The target is a non-specific serine/threonine protein kinase from Nocardia seriolae, or possibly one domain of it.

Target sequence: MTTMWMDRLESVHRPRELLKARRLLIACLAATGRTDAAKSLLATVTAQCAEYGSIRYILDGGPHVVATLAALHADQQSGHWRPEWPDVPAAFLQSLVDAHTI

Starting minibinder sequence: SIFSEQAERDLIALGRALIPLFEKIRNMNLSEETRREHERIARQAEEVIREYLFAKQAEEKGREPPPSYEDYVERIKEMYDRIMRLLRQR

Folding the sequences together gives this model.
């Protein structure tokens, strides 16, 4: 659950170019078939976003980022989470998927 | 500076413009030579974006900045030109 207070903190700590660059890298990896690398980077970014409760960071990343997110969610649901990936709370990852589709 | 900020915006915009071109070429039936060149361009674009990300993180932490963000822009422009040449070979 993202509160208005957490959204406000995300807004204050959002370095615009750094955020955009990280999302761009994920999109580039996904678009060029580097799916495992894209998922690894997105897992790290998503785990960090879960600590701050920030969802717009990921959902605003465009279709390749969203597709990678869906793939990560599928991996979590099916038990195929790679051991080197940081844990992402299931409720948080589900909330990101739900916010995009609804 | 205003010129440095514009270079960063240009880098992000050009990088975003590359994404659909990479996808388009990846989905085509390519000769092995063209496929290898596409992969080289993709790797070089990834490298430029990673270098920019590292440089920006260092700058925001008060470390010495890179010489010029315009250099990253020029590298991305070269990759854009190379990918466009591959598309025009059709």
């Amino acid at each position: 659950m993202t509160t208005m207070w957490m959204d406000r903190l995300e807004s204050v700590h959002r370095p615009r170019e750094l955020l955009k660059a990280r999302r761009l890298l994920i999109a580039c990896l996904a678009a060029t078939g580097r799916t495992d690398a894209a998922k690894s980077l997105l897992a790290t970014v998503t785990a960090q976003c879960a600590e701050y409760g920030s969802i717009r960071y990921i959902l605003d990343g465009g279709p390749h980022v969203v597709a990678t997110l869906a793939a990560l969610h599928a991996d979590q649901q099916s038990g195929h989470w790679r051991p080197e990936w940081p844990d992402v709370p299931a409720a948080f990852l589900q909330s990101l998927v739900d916010a995009h589709t609804i | 500076s205003i010129f440095s900020e514009q270079a960063e915006r240009d880098l992000i915009a050009l990088g975003r413009a590359l994404i659909p071109l990479f996808e388009k070429i990846r989905n085509m039936n390519l000769s092995e030579e063209t496929r290898r060149e596409h992969e080289r361009i993709a790797r070089q674009a990834e490298e430029v974006i990673r270098e920019y990300l590292f440089a920006k993180q260092a700058e925001e932490k008060g470390r010495e900045p890179p010489p010029s963000y315009e250099d990253y822009v020029e590298r991305i422009k070269e990759m854009y030109d190379r990918i466009m040449r591959l598309l025009r070979q059709r």

All structures and binding effects described here are inferred by computation, not observed in experiments.

The first variant combines I19F, R26Q, A42K and Q57F, and ranks far worse than the starting design. In the starting complex, binder I19 lies against target L24, A27, C28 and H64, binder R26 and A42 both meet target T32, and binder Q57 rests on target L18. The variant has no reliable binding pose. Larger side chains at 19 and 42 may crowd a close fit, but the four changes cannot be separated. The start remains the baseline.

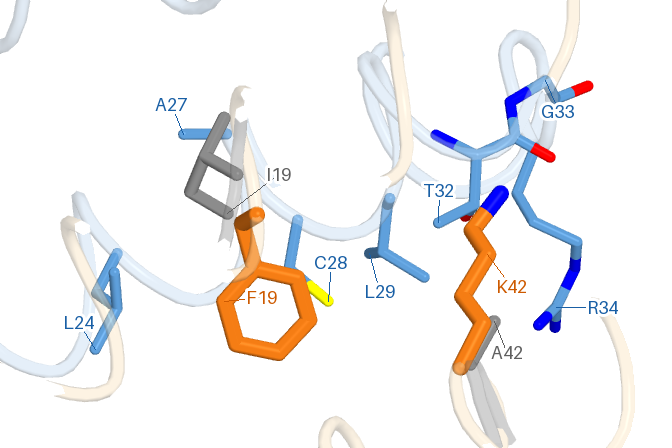
I19F and A42K laid onto the earlier pose near target L24, A27, C28 and T32, with old side chains gray, new ones orange and target residues blue. In every panel, a dashed line is a polar contact in that particular model; some don't hold up in repeat predictions, and the text doesn't count them.

H38Y is expected to enhance affinity. The histidine, in the binder's second helix, has no stable contact with the target, whereas tyrosine just reaches target A31 and T32. The larger ring plausibly covers a little more surface at this edge of the site, although the contact is light and binder I12 loses its contact with target K20. This variant becomes the baseline.

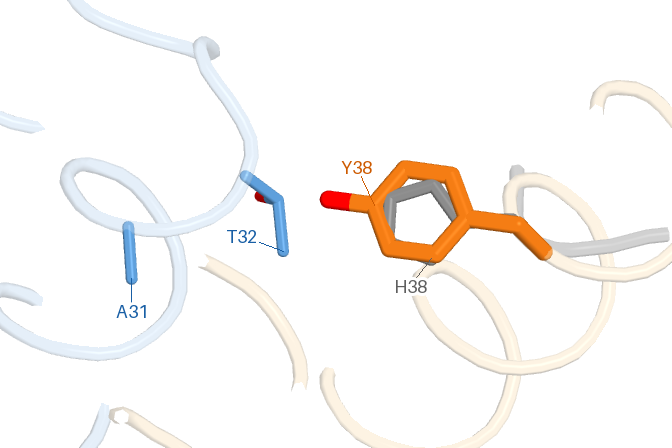
H38Y beside target A31 and T32.

I12L with K56L ranks better. In the binder's first helix, position 12 trades target A21 for K20. In the second, leucine at 56 keeps the lysine's contact with target L18 and adds E17. Leucine suits both a nonpolar neighbor and the hydrocarbon stems of charged side chains, which may explain the gain. Binder E59 also forms a salt bridge with target R14. Neither change can take sole credit, and both are carried forward.

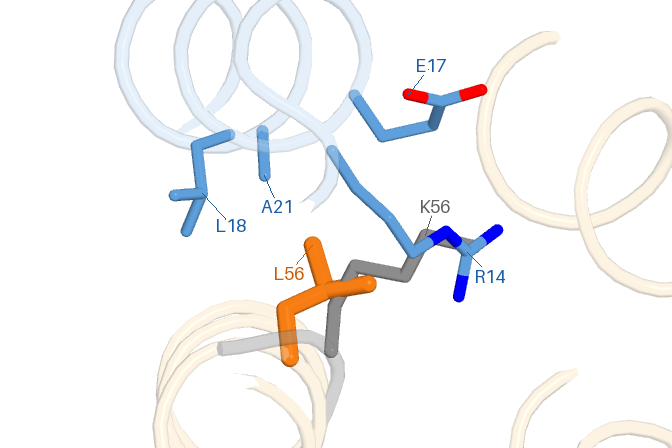
K56L among target R14, E17, L18 and A21.

Q57E leaves predicted affinity about the same. The glutamine only grazes target L18 and R22, while glutamate forms a salt bridge with R22. An exposed ion pair may do little more than repay the cost of displacing water. The baseline stands.

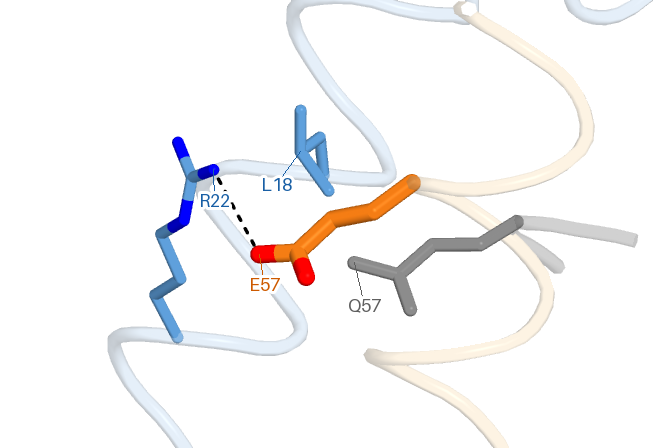
Q57E near target L18 and R22.

The pair L12F and E23R is expected to reduce affinity. Phenylalanine extends the reach of position 12 from target K20 to A21 and L24. Arginine at 23 still lies against target H64 but lacks the glutamate's hydrogen bond, and binder E8 switches its salt bridge from target R14 to K20. Either ring bulk or charge reversal could be responsible, and the wider contact does not compensate. Neither change is kept.

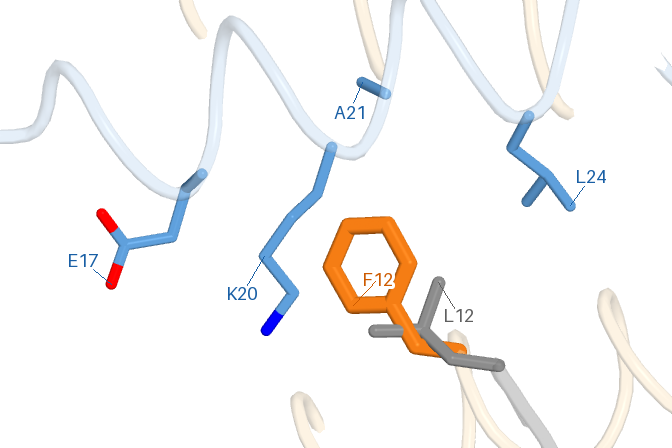
L12F with target E17, K20, A21 and L24.

A variant carrying R16I, E23Q, L53D and Y69Q ranks far worse. Position 16 still skims target L24, position 23 loses its hydrogen bond to target H64, and position 69, in the third helix, gives up a faint contact with target R14. Aspartate at 53 gains a salt bridge with target R22, but puts a charge near target L18, A21 and L25. That mismatch with nonpolar surroundings is one possible cost among several. The baseline is retained.

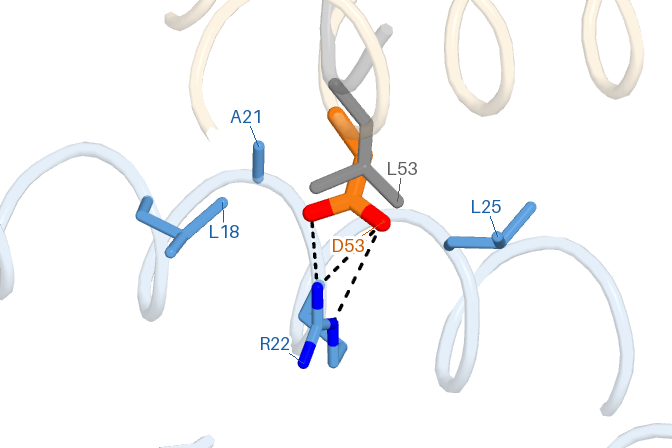
L53D amid target L18, A21, R22 and L25.

Together, F22Y, Y38I, E46Q and E59Q are expected to reduce affinity greatly. The binder adopts another pose, in which none of the four positions holds a stable contact. In the baseline, binder F22 covers target C28 and T32, with Y38 at the edge of that patch, while binder E46 and E59 pair with target R34 and R14. Neutralizing both acids may remove anchors at opposite ends of the site, though the ring changes could also contribute. The variant is dropped.

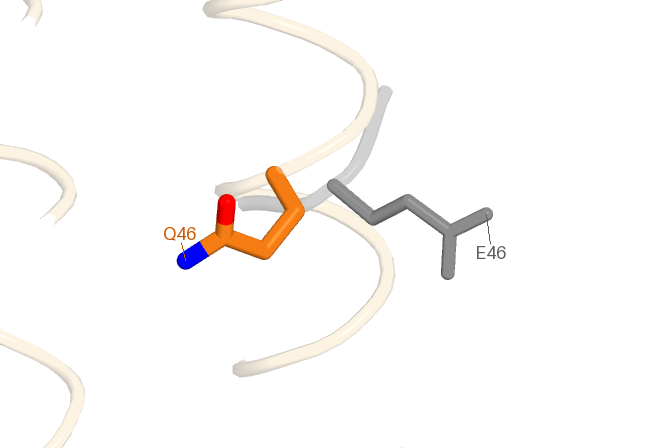
E46Q, with the old binder laid onto the new pose and no target residue close enough to draw.

I2L with E23A ranks level with the baseline and is not adopted. Position 2 makes no lasting target contact with either side chain. Alanine at 23 gives up the hydrogen bond to target H64 and only brushes H64 and A31.

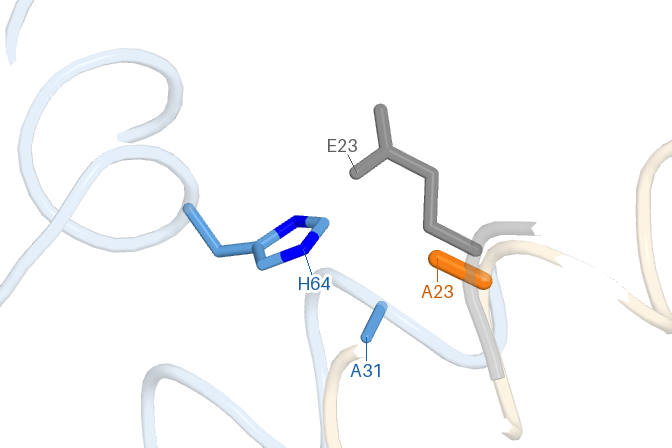
E23A near target A31 and H64.

E23A alone likewise leaves expected affinity essentially unchanged. The same light contacts replace the hydrogen bond, so that bond appears dispensable, and its loss is unlikely by itself to explain the results for the variants containing E23R or E23Q. The baseline keeps its glutamate.

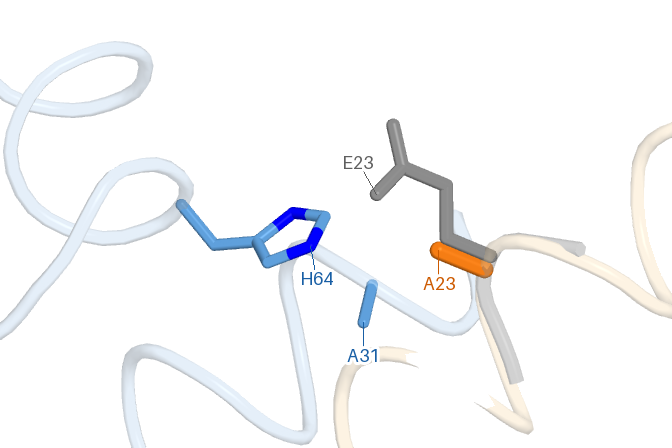
The single change E23A, with target A31 and H64.

With L11F, the design ranks about the same. The leucine, in the first helix, has no stable target contact, and phenylalanine only just reaches target L24. So marginal a touch probably buries little surface, and the change is left behind.

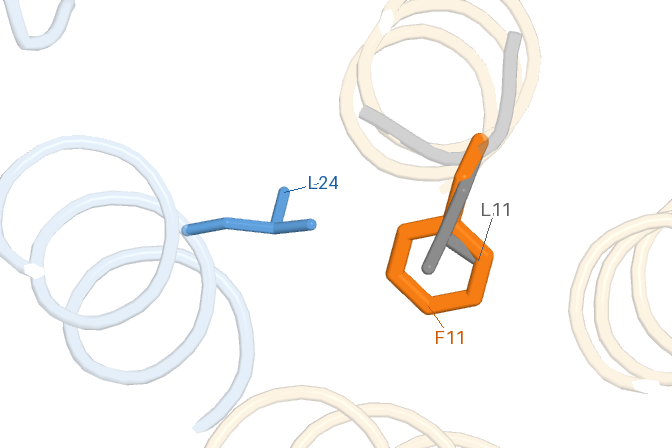
L11F beside target L24.

The combination of G15R, Y38T, L53W and E59N ranks far worse. The pose changes, and all four positions lose their partners: target L24 for 15, A31 and T32 for 38, R22 for 53, and R14 for 59. Glycine lets a helix approach closely, so arginine at 15 may not fit, and tryptophan adds further bulk at 53. No single cause is isolated, and the baseline holds.

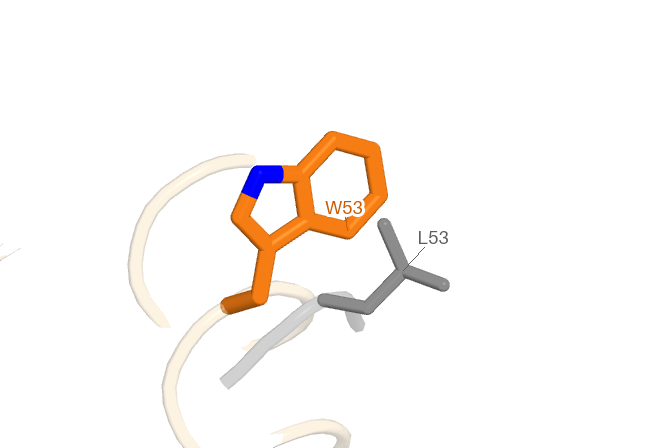
L53W, with the old binder laid onto the new pose and no target residue within drawing range.

F22Q, A42Q, Y52F and L53V are jointly expected to reduce affinity sharply. No dependable pose emerges. The first two put polar amides where the binder has nonpolar groups against target C28 and T32. The others remove a hydroxyl from the residue on target A21 and shorten the one on target R22. Weakening both regions at once may be too much, and none of the changes is kept.

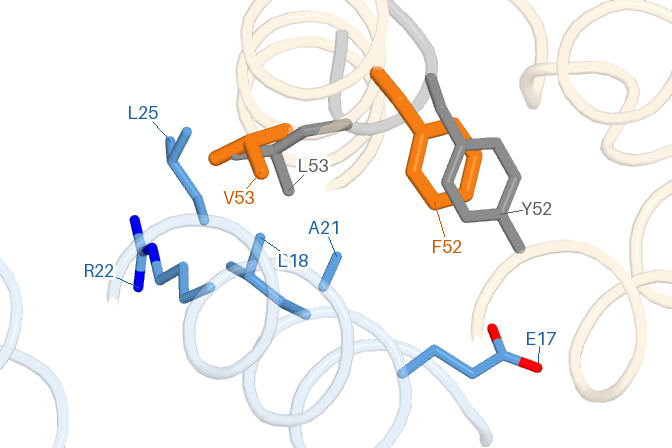
L53V and Y52F near target E17, L18, A21, R22 and L25.

E8D with I49H also ranks far worse. Again the binder cannot be placed with confidence. In the baseline, binder I49 nestles among target L24, L25 and C28, a hydrophobic center likely to suit a flat, polar imidazole poorly. Shortening binder E8 may also disturb its salt bridge with target R14, so the loss cannot be assigned to I49H alone. The baseline is unchanged.

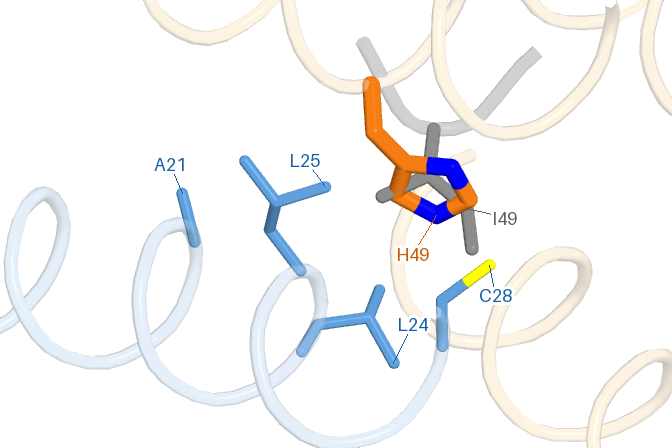
I49H among target A21, L24, L25 and C28.

A variant with P20A, F22L, E23A and Q57E is expected to enhance affinity. Leucine at 22 keeps target T32 but no longer reaches C28, alanine at 23 lightly meets target A31 and H64, and glutamate at 57 pairs with target R22. Binder E60 gains contact with target L18, while binder E8 loses its bridge to target R14. Position 20 makes no stable contact, but replacing proline may give a more regular first helix. Since E23A and Q57E were each neutral alone, the gain may come from P20A, F22L or the combination. All four enter the baseline.

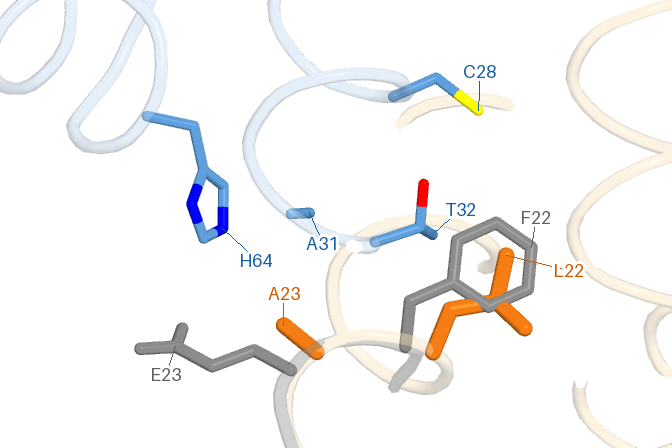
F22L and E23A with target C28, A31, T32 and H64.

F3E with L87Y makes no appreciable difference to predicted affinity. These positions lie near the binder's termini and have no stable target contact before or after, which fits the outcome. Neither change is adopted.

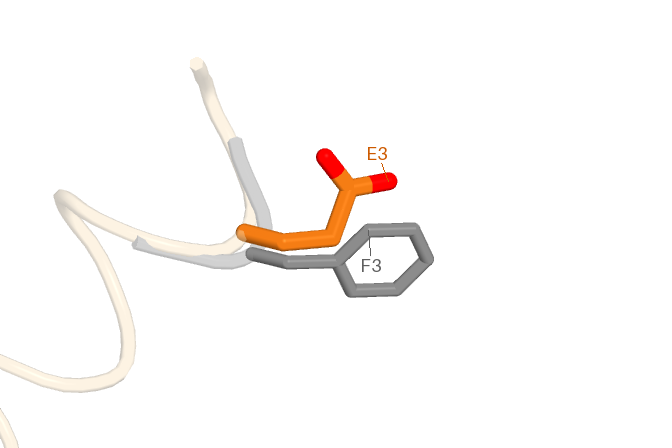
F3E, with no target residue near enough to show.

G15Y, R26K, Y38H and L56K together rank far worse. Tyrosine at 15 makes fuller contact with target L24, and lysine at 26 keeps target T32. However, histidine at 38 loses target A31 and T32, and lysine at 56 keeps target L18 but loses E17. Binder L12 and E60 also lose contacts with target K20 and L18, respectively. Undoing two changes from earlier improvements probably contributes, and bulk at 15 may push the helix outward. The baseline stays.

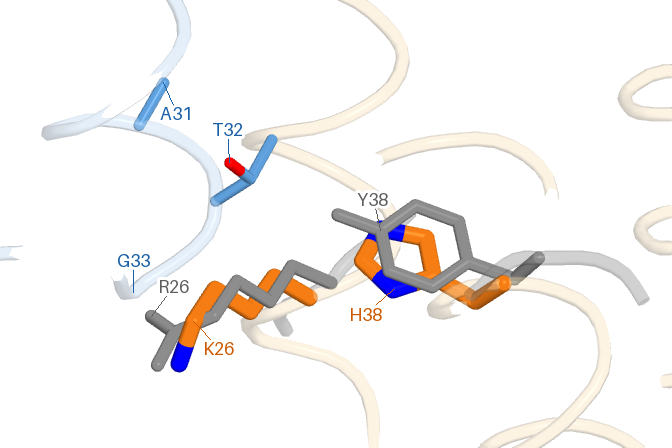
R26K and Y38H near target A31, T32 and G33.

The set L22A, E46R, E57Q and E60D is expected to reduce affinity substantially. The binder shifts to a different pose with no stable contact at these positions. Lost are the contact of 22 with target T32, the bridges from 46 and 57 to target R34 and R22, and the contacts of 60 with target R14 and L18. Arginine at 46 would face another arginine, making repulsion a plausible, though unisolated, cause. The variant is set aside.

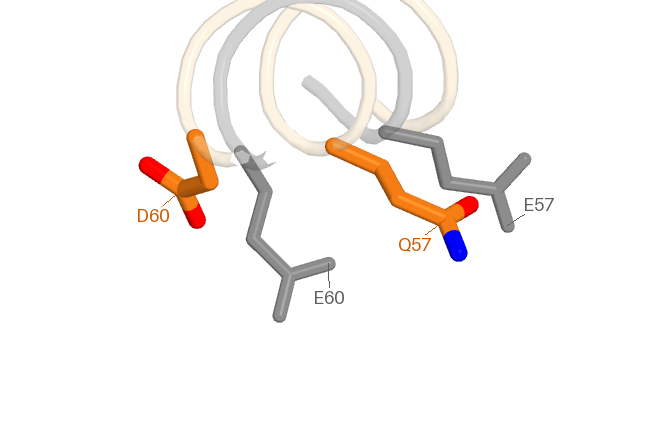
E60D and E57Q, with the old binder laid onto the new pose and no target residue close enough to draw.

R16Y with E59D ranks about even with the baseline. Where arginine only skims target L24, tyrosine lies against L24 and A27 and hydrogen-bonds to target R23. The shorter acid at 59 loses the salt bridge to target R14, along with an unfavorable approach to target E17. Gains and losses may cancel, or all may be small. Neither change is carried forward.

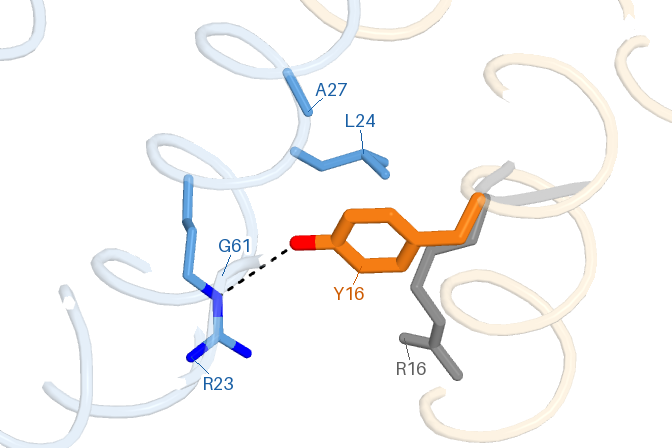
R16Y with target R23, L24, A27 and G61.

A variant combining E8K, R16F, A45Q and E59D ranks far worse. In its altered pose, position 8 leaves target E17, 16 leaves target L24, 45 leaves target C28 and 59 leaves target R14. E59D was tolerated alongside R16Y, which points toward the other changes. Glutamine may be too large for the spot that alanine occupies beside C28, and lysine brings positive charge toward target R14 and K20. The baseline is kept.

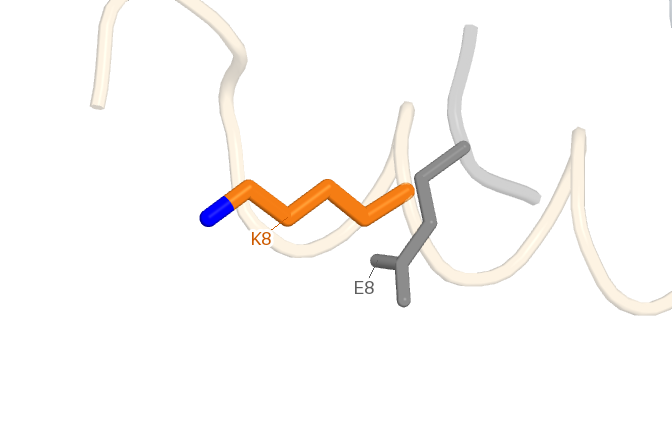
E8K, with the old binder laid onto the new pose and no target residue in drawing range.

The best design overall carries I12L, P20A, F22L, E23A, H38Y, K56L and Q57E. It ranks far better than the start, and its interface is predicted with confidence.

Final sequence: SIFSEQAERDLLALGRALIALLAKIRNMNLSEETRREYERIARQAEEVIREYLFALEAEEKGREPPPSYEDYVERIKEMYDRIMRLLRQR

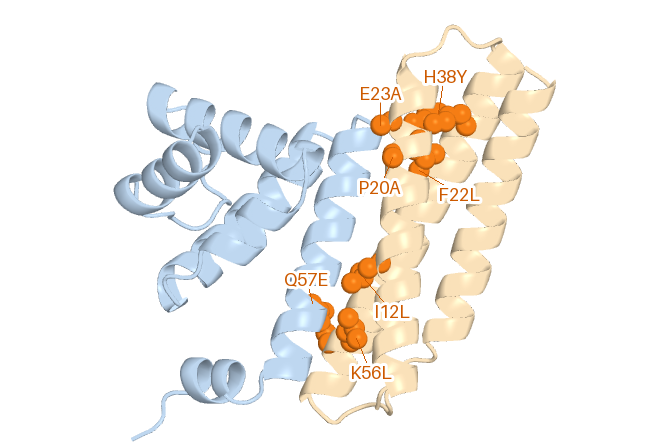
The final complex, with the target pale blue, the binder pale orange and side chains that differ from the start as orange spheres.

The predictions favor a binder that lays two helices over a nonpolar center. Binder I19 and I49 cover target L24, L25, A27 and C28, while Y52 and L53 cover target A21. Leucines at 12 and 56 extend this surface to target K20, E17 and L18. At the other end, binder L22, R26 and A42 surround target T32, with tyrosine preferred to histidine at 38. Around the rim, binder E46, E57 and E59 meet target R34, R22 and R14. Both variants that remove the acid at 46 change pose, whereas the bridge at 57 brings no gain alone, and the hydrogen bond from 23 appears optional.

The predictions disfavor variants that put polar groups at 49 or 53, add bulk at 15, 19, 42 or 45, or remove several rim acids at once, although each of these warnings rests on combined changes. Overall, they favor closely fitting nonpolar side chains in the center and acids facing the target's arginines at the edge.